The target is a type II toxin-antitoxin system death-on-curing family toxin from unclassified Coraliomargarita.

Target sequence: MDEPLFLRVEDVEKLHTMSLQRFGGSEGLRDRNAFESAVHHPKNIFCYDQGDLFDMAAAYCVHIAQAQAFLDGNKRTGAASAIVFLDANGYPITGDSMRIHEALIAVATGEMDRAGVAALLRELTA

Starting minibinder sequence: MESELEKEIEEILKRADSYGGKLSVLLVLLAFKIRFEASGKYSKEFLKELIEKVAERFGFSEDEYEEFVKIIFS

All structures and binding outcomes described here were predicted from computed target-binder complexes, and none was measured.

The first variant carried L27V in helix 2 of the binder, and predicted affinity stayed about level. Leu27 had rested against the target's Ile83 and Val84, and the shorter valine still reached both. This hydrophobic patch apparently tolerated a smaller aliphatic side chain. The starting design remained the template.

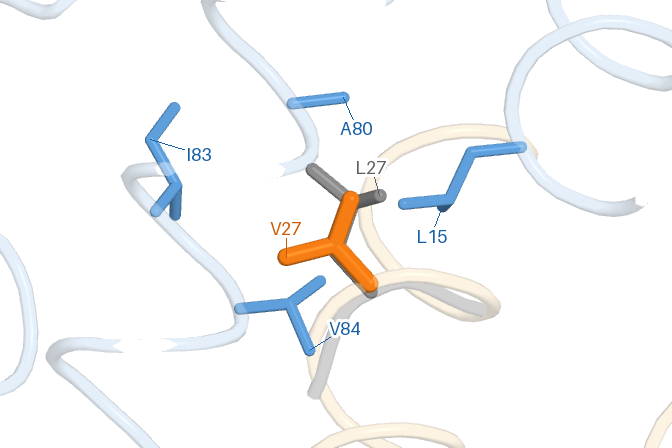
L27V is shown with the old side chain in gray, the new one in orange, and target residues Leu15, Ala80, Ile83 and Val84 in blue. Here and below, any dashes link polar atoms that lie close in one sampled model; the text goes by what most predictions agree on, which may be fewer bonds.

I34S in helix 2 and I71L in helix 4 were made together, and the variant scored far below the template. Ile34 had sat among the target's Leu5, Leu7 and Ala88, while Ile71 lay against target Lys14 and Met18. The variant could not be placed reliably on the target, so its contacts were unknown. A small, polar serine would plausibly leave the nonpolar site around position 34 unfilled, but its effect could not be separated from that of I71L.

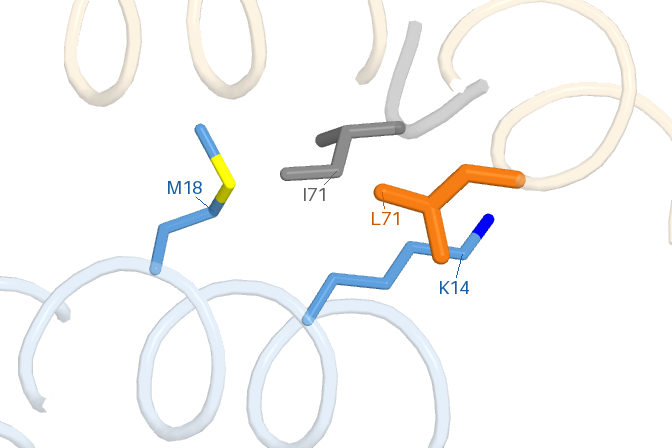
I71L is shown beside target residues Lys14 and Met18.

With L26F in helix 2, predicted affinity rose. Leu26 had touched only Met18 of the target, whereas phenylalanine also reached Lys14 and Leu15 on the same target helix. The broader ring probably covered more of the nonpolar surface formed by the methionine, the leucine and the aliphatic stem of the lysine. This variant became the template.

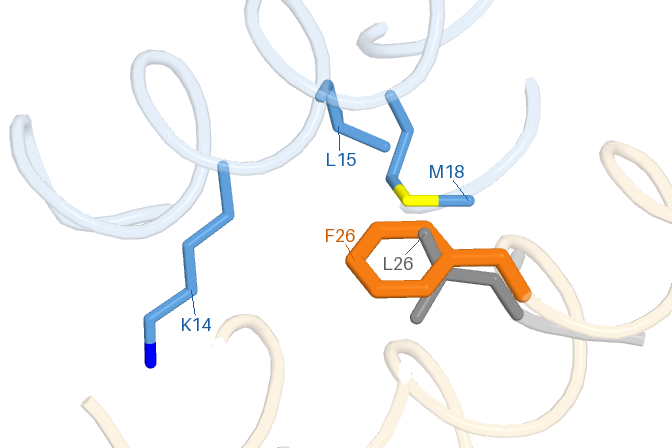
L26F is shown with target residues Lys14, Leu15 and Met18.

A38L, farther along helix 2, was predicted to destabilize the complex severely. Ala38 had made contact with target Leu5, and with leucine in its place no dependable binding arrangement emerged. The likely explanation is steric, since a gap that suits a methyl group may not admit a branched side chain, however well their chemistry matches. Alanine was retained.

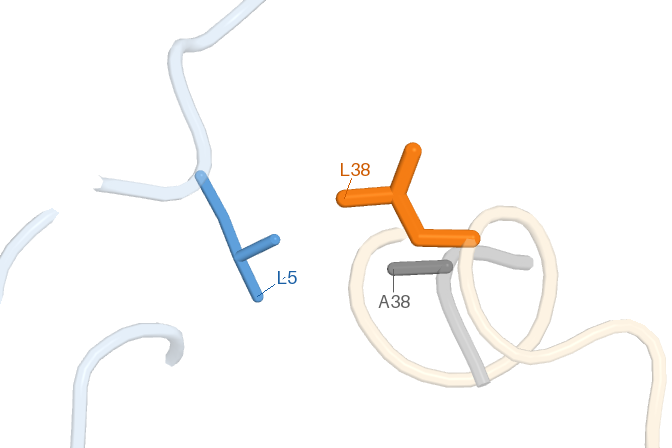
A38L is shown next to target residue Leu5.

The helix 2 substitution R35K left the modelled interaction about as strong as before. Arg35 had lain against target Leu5 and Ala88, formed a salt bridge with Asp87 and donated a hydrogen bond to that residue's backbone. Lysine kept only the Leu5 contact, while the binder's Ala31 gained one with target Val84. The polar links from position 35 therefore seemed dispensable, or their loss was offset. The template kept its arginine.

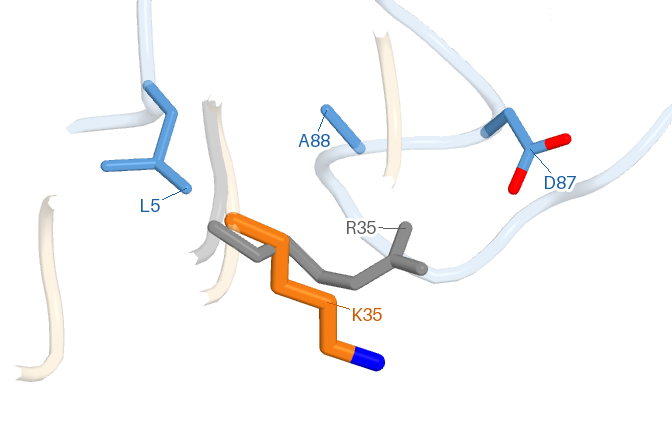
R35K is shown with target residues Leu5, Asp87 and Ala88.

Position 27 was changed again with L27Y, which scored about the same as the template. Tyrosine preserved leucine's contacts with target Ile83 and Val84 and extended to Leu15 and Ala80. Taken with the valine result, this suggested a site that accepted a range of sizes without rewarding the extra reach. Leu27 stayed.

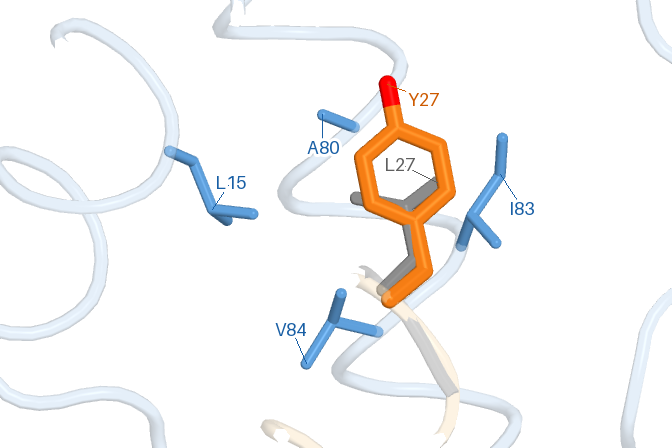
L27Y is shown among target residues Leu15, Ala80, Ile83 and Val84.

When I34H was introduced alone, predicted affinity fell sharply. In the template, Ile34 contacted the target's Leu5, Leu7, Asp11 and Ala88, but the histidine variant yielded no trustworthy model of the complex. A flat, polar imidazole was probably a poor replacement for a branched hydrocarbon in this mostly nonpolar site. This time the loss could be assigned to position 34 itself.

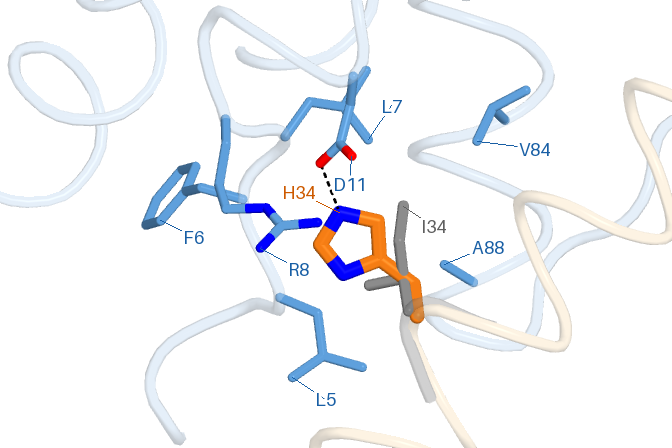
I34H is shown with target residues Leu5, Phe6, Leu7, Arg8, Asp11, Val84 and Ala88.

E67D in helix 4 made no appreciable difference to predicted affinity. Glu67 only grazed target Gln21, and aspartate did likewise. Shortening a side chain while keeping its charge would be expected to matter little at so marginal a contact, and the template was unchanged.

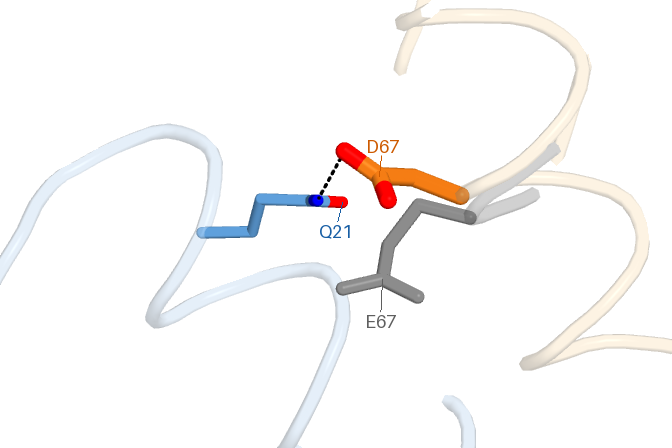
E67D is shown near target residue Gln21.

The next variant combined R15K in helix 1 with L23F in helix 2, and the modelled interaction got stronger. Lys15 maintained arginine's salt bridge to target Asp87 and its contact with Pro92, though it no longer packed against the aspartate. At binder position 23, phenylalanine kept leucine's contacts with the target's Met18, Arg22 and Phe23 and added Ser19 and Ala80. Fuller occupation of that site may have helped, but the lysine could also have been responsible. Both substitutions entered the template.

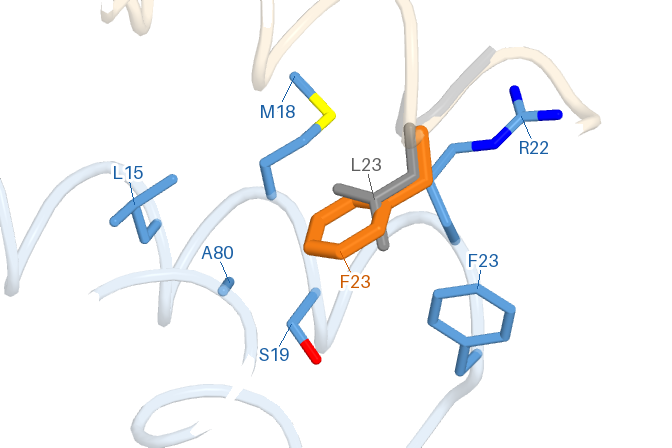
The binder's L23F is shown with target residues Leu15, Met18, Ser19, Arg22, Phe23 and Ala80.

Pairing L30W in helix 2 with F68V in helix 4 gave a variant that scored level with the template. Tryptophan retained Leu30's contacts with target Leu15 and Val84, reached Lys14 and Asp11, and hydrogen-bonded to the latter. Valine, however, only brushed target Met18, which Phe68 had leaned on, and the binder's Phe26 and Ile34 lost touch with target Lys14 and Asp11, respectively. In helix 1, Lys15 and Tyr19 gained packing against target Asp87 and Pro92. Gains and losses may have cancelled, and neither substitution was kept.

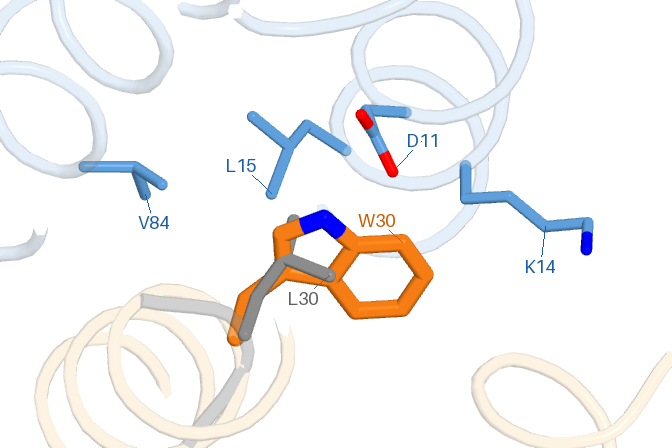
L30W is shown with target residues Asp11, Lys14, Leu15 and Val84.

I71T in helix 4 was predicted to destabilize the complex. Ile71 had spanned the target's Lys14, Thr17 and Met18, and threonine no longer reached Thr17. Although it shares isoleucine's branching, threonine is shorter and carries a hydroxyl, so it probably covered this face of the target helix less well. The template kept Ile71.

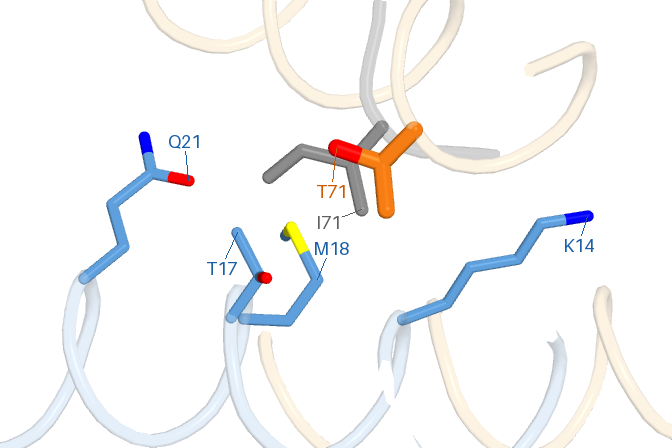
I71T is shown alongside target residues Lys14, Thr17, Met18 and Gln21.

After E64M, also in helix 4, the modelled interaction was weaker. Glu64 had no persistent partner on the target, while methionine settled against Arg22, and binder Lys15 gained packing with target Asp87. At the same time, the binder's Ile71 lost target Thr17 and Met18, and its Arg35 lost target Leu5. The new contact may have come at the cost of how helix 4 was seated, and the substitution was dropped.

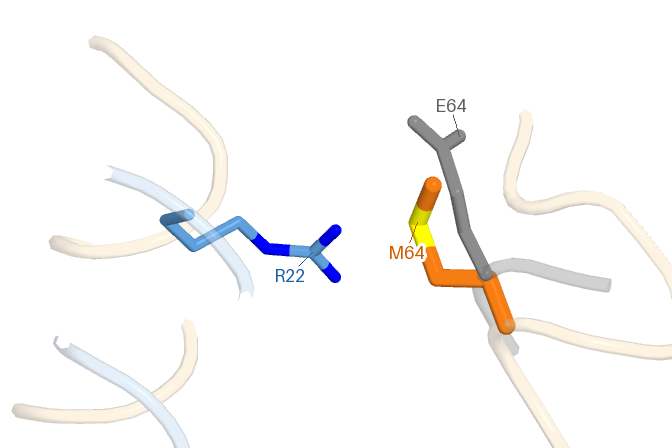
E64M is shown beside target residue Arg22.

The I34Q variant scored far below the template. Glutamine formed a hydrogen bond with target Asp11 and still touched Ala88, but it gave up isoleucine's packing against Leu5 and Leu7. Binder Arg35 also lost Leu5. New hydrogen bonds from Tyr19 to target Asp87 and from the Ile71 backbone to target Lys14 did not make up the difference. In keeping with the serine and histidine variants, the site appeared to need hydrophobic burial more than a polar partner.

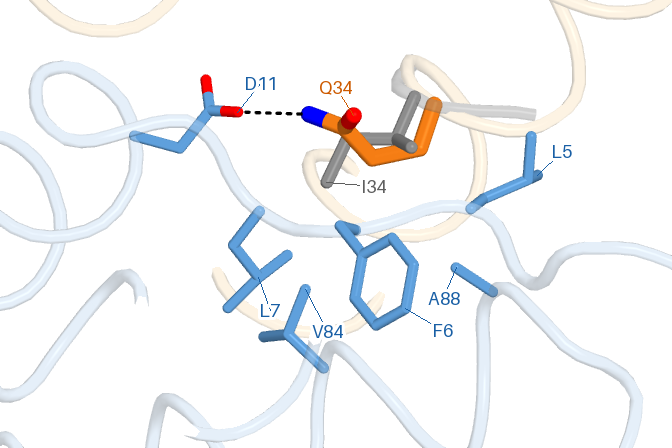
I34Q is shown with target residues Leu5, Phe6, Leu7, Asp11, Val84 and Ala88.

Two helix 2 substitutions, the reversion F23L and K33M, were together predicted to stabilize the complex. Leu23 gave up target Ala80 but held on to the target's Met18, Ser19, Arg22 and Phe23. Lys33 had placed a positive charge near target Arg8 and Lys14, whereas the neutral methionine made no lasting contact. Elsewhere, binder Tyr19 gained a hydrogen bond to target Asp87 and contact with Pro92, binder Lys15 gained packing against Asp87, and binder Arg35 lost target Leu5. Relief of charge repulsion was a plausible cause, although K33M was not tested alone. This variant became the template.

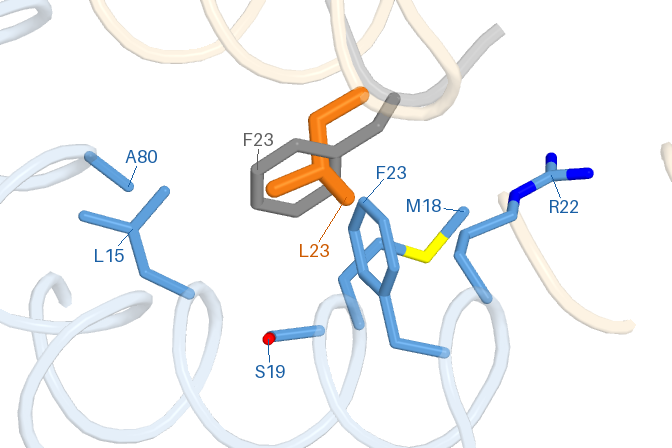
The binder's F23L is shown with target residues Leu15, Met18, Ser19, Arg22, Phe23 and Ala80.

G21D, in the loop before helix 2, was combined with R35K, and predicted affinity fell. Asp21 formed a salt bridge with target Arg22 where glycine had no stable contact, and position 35 exchanged target Ala88 for Leu5. In helix 1, Tyr19 lost its hydrogen bond to target Asp87 and its contact with Pro92, bonding instead to the Ile93 backbone, and Lys15 lost its packing against Asp87. Binder Ala31 picked up target Val84. Since R35K had been neutral on an earlier template, replacing the flexible glycine may have disturbed the loop and adjoining helix, though this pair did not establish that. Neither substitution was carried forward.

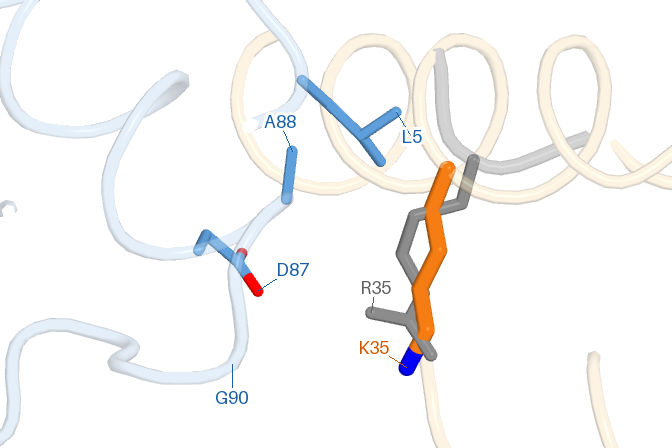
R35K is shown with target residues Leu5, Asp87, Ala88 and Gly90.

L23F returned alongside E67K, and the modelled interaction weakened. Phenylalanine again added target Ala80, and Lys67 touched target Gln21 as glutamate had. Binder Tyr19 and Arg35 gained links to target Ile93 and Leu5, respectively. However, the binder's loop residue Lys22 lost its hydrogen bond to the backbone of target Arg22, along with its packing against the target's Arg22 and Phe23. That loss, or the added positive charge near a basic stretch of the target, could account for the result. L23F had earlier been part of a favorable pair, so the ring could not simply be blamed. The template stood.

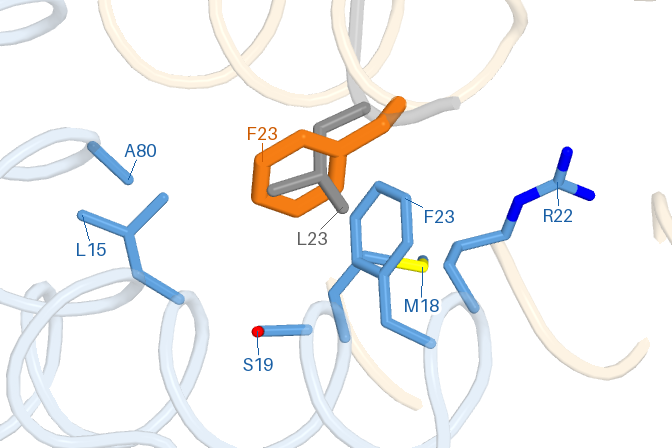
The binder's L23F is shown amid target residues Leu15, Met18, Ser19, Arg22, Phe23 and Ala80.

With F26M and E67S together, predicted affinity dropped steeply. Phe26 had covered the target's Lys14, Leu15 and Met18, but methionine made only glancing contact with Met18, and Ser67 scarcely reached target Gln21. Binder Lys22 lost its hydrogen bond to the target's Arg22 backbone and its contact with target Phe23. New contacts from binder Arg35 to Leu5 and from binder Ile72 to Met18 did not compensate. Given the earlier gain from L26F alone, removal of the ring was a likely contributor, though E67S may have shared in the loss.

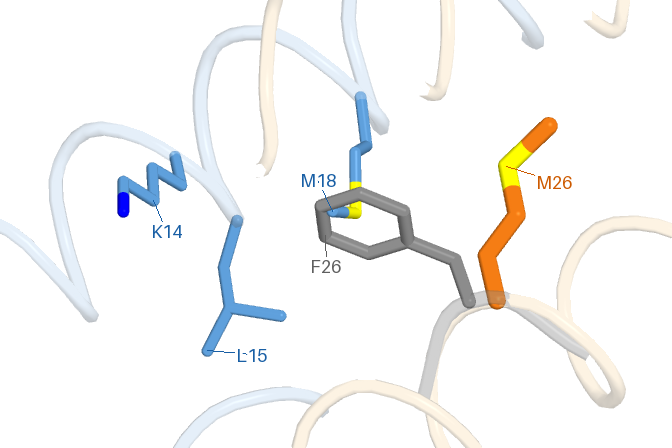
F26M is shown with target residues Lys14, Leu15 and Met18.

A31V in helix 2 and I71W in helix 4 were jointly predicted to destabilize the complex greatly. Ala31 had fitted against target Asp87 and Ala88, and Ile71 against target Lys14, Thr17 and Met18. The variant's position on the target was too uncertain for new contacts to be read. Both substitutions added bulk where the surfaces already met, so crowding at either site was a reasonable inference. Neither was adopted.

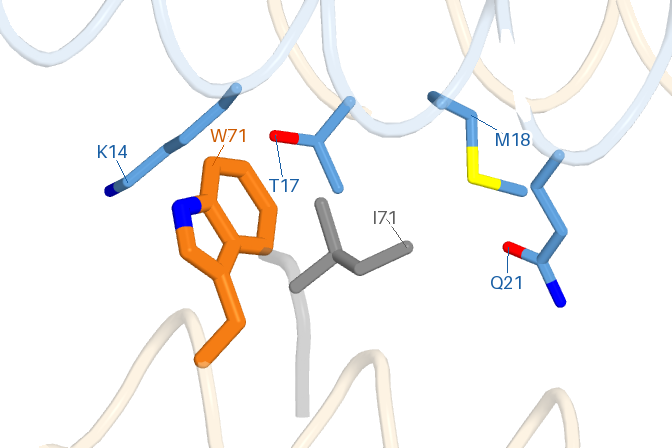
I71W is shown with target residues Lys14, Thr17, Met18 and Gln21, with the variant laid onto the template's pose.

The best design overall was the template produced by F23L and K33M. It differed from the start by R15K, L26F and K33M, scored far above it and had a confidently predicted interface.

Final minibinder sequence: MESELEKEIEEILKKADSYGGKLSVFLVLLAFMIRFEASGKYSKEFLKELIEKVAERFGFSEDEYEEFVKIIFS

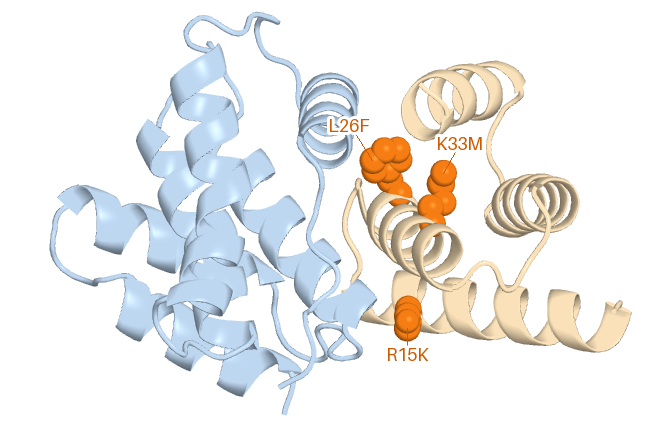
The whole final complex is shown with the target in pale blue, the binder in pale orange and the side chains that differ from the start as orange spheres.

Against this target, the predictions favored a hydrophobic face on binder helix 2 with carefully matched side-chain sizes. The clearest preferences were an aromatic ring at position 26 over target Lys14, Leu15 and Met18, isoleucine at 34 against target Leu5, Leu7 and Ala88, and a small residue at 38. Alanine was also the safer choice at 31. Leucine served at 23, 27 and 30, with 27 tolerating both smaller and larger replacements. In helix 4, isoleucine at 71 was favored against target Lys14, Thr17 and Met18.

Around that core, the best model held target Asp87 with binder Lys15 and Tyr19, the backbone of target Arg22 with binder Lys22, and target Arg8 with binder Glu37, though none of these links was tested in isolation. Paired substitutions tentatively favored a neutral residue at 33, glycine at 21 and no positive charge at 67. The predictions argued against polar residues at 34 or 71, bulk at 38 and methionine at 64, and they did not reward new hydrogen bonds or salt bridges that came with a loss of existing packing.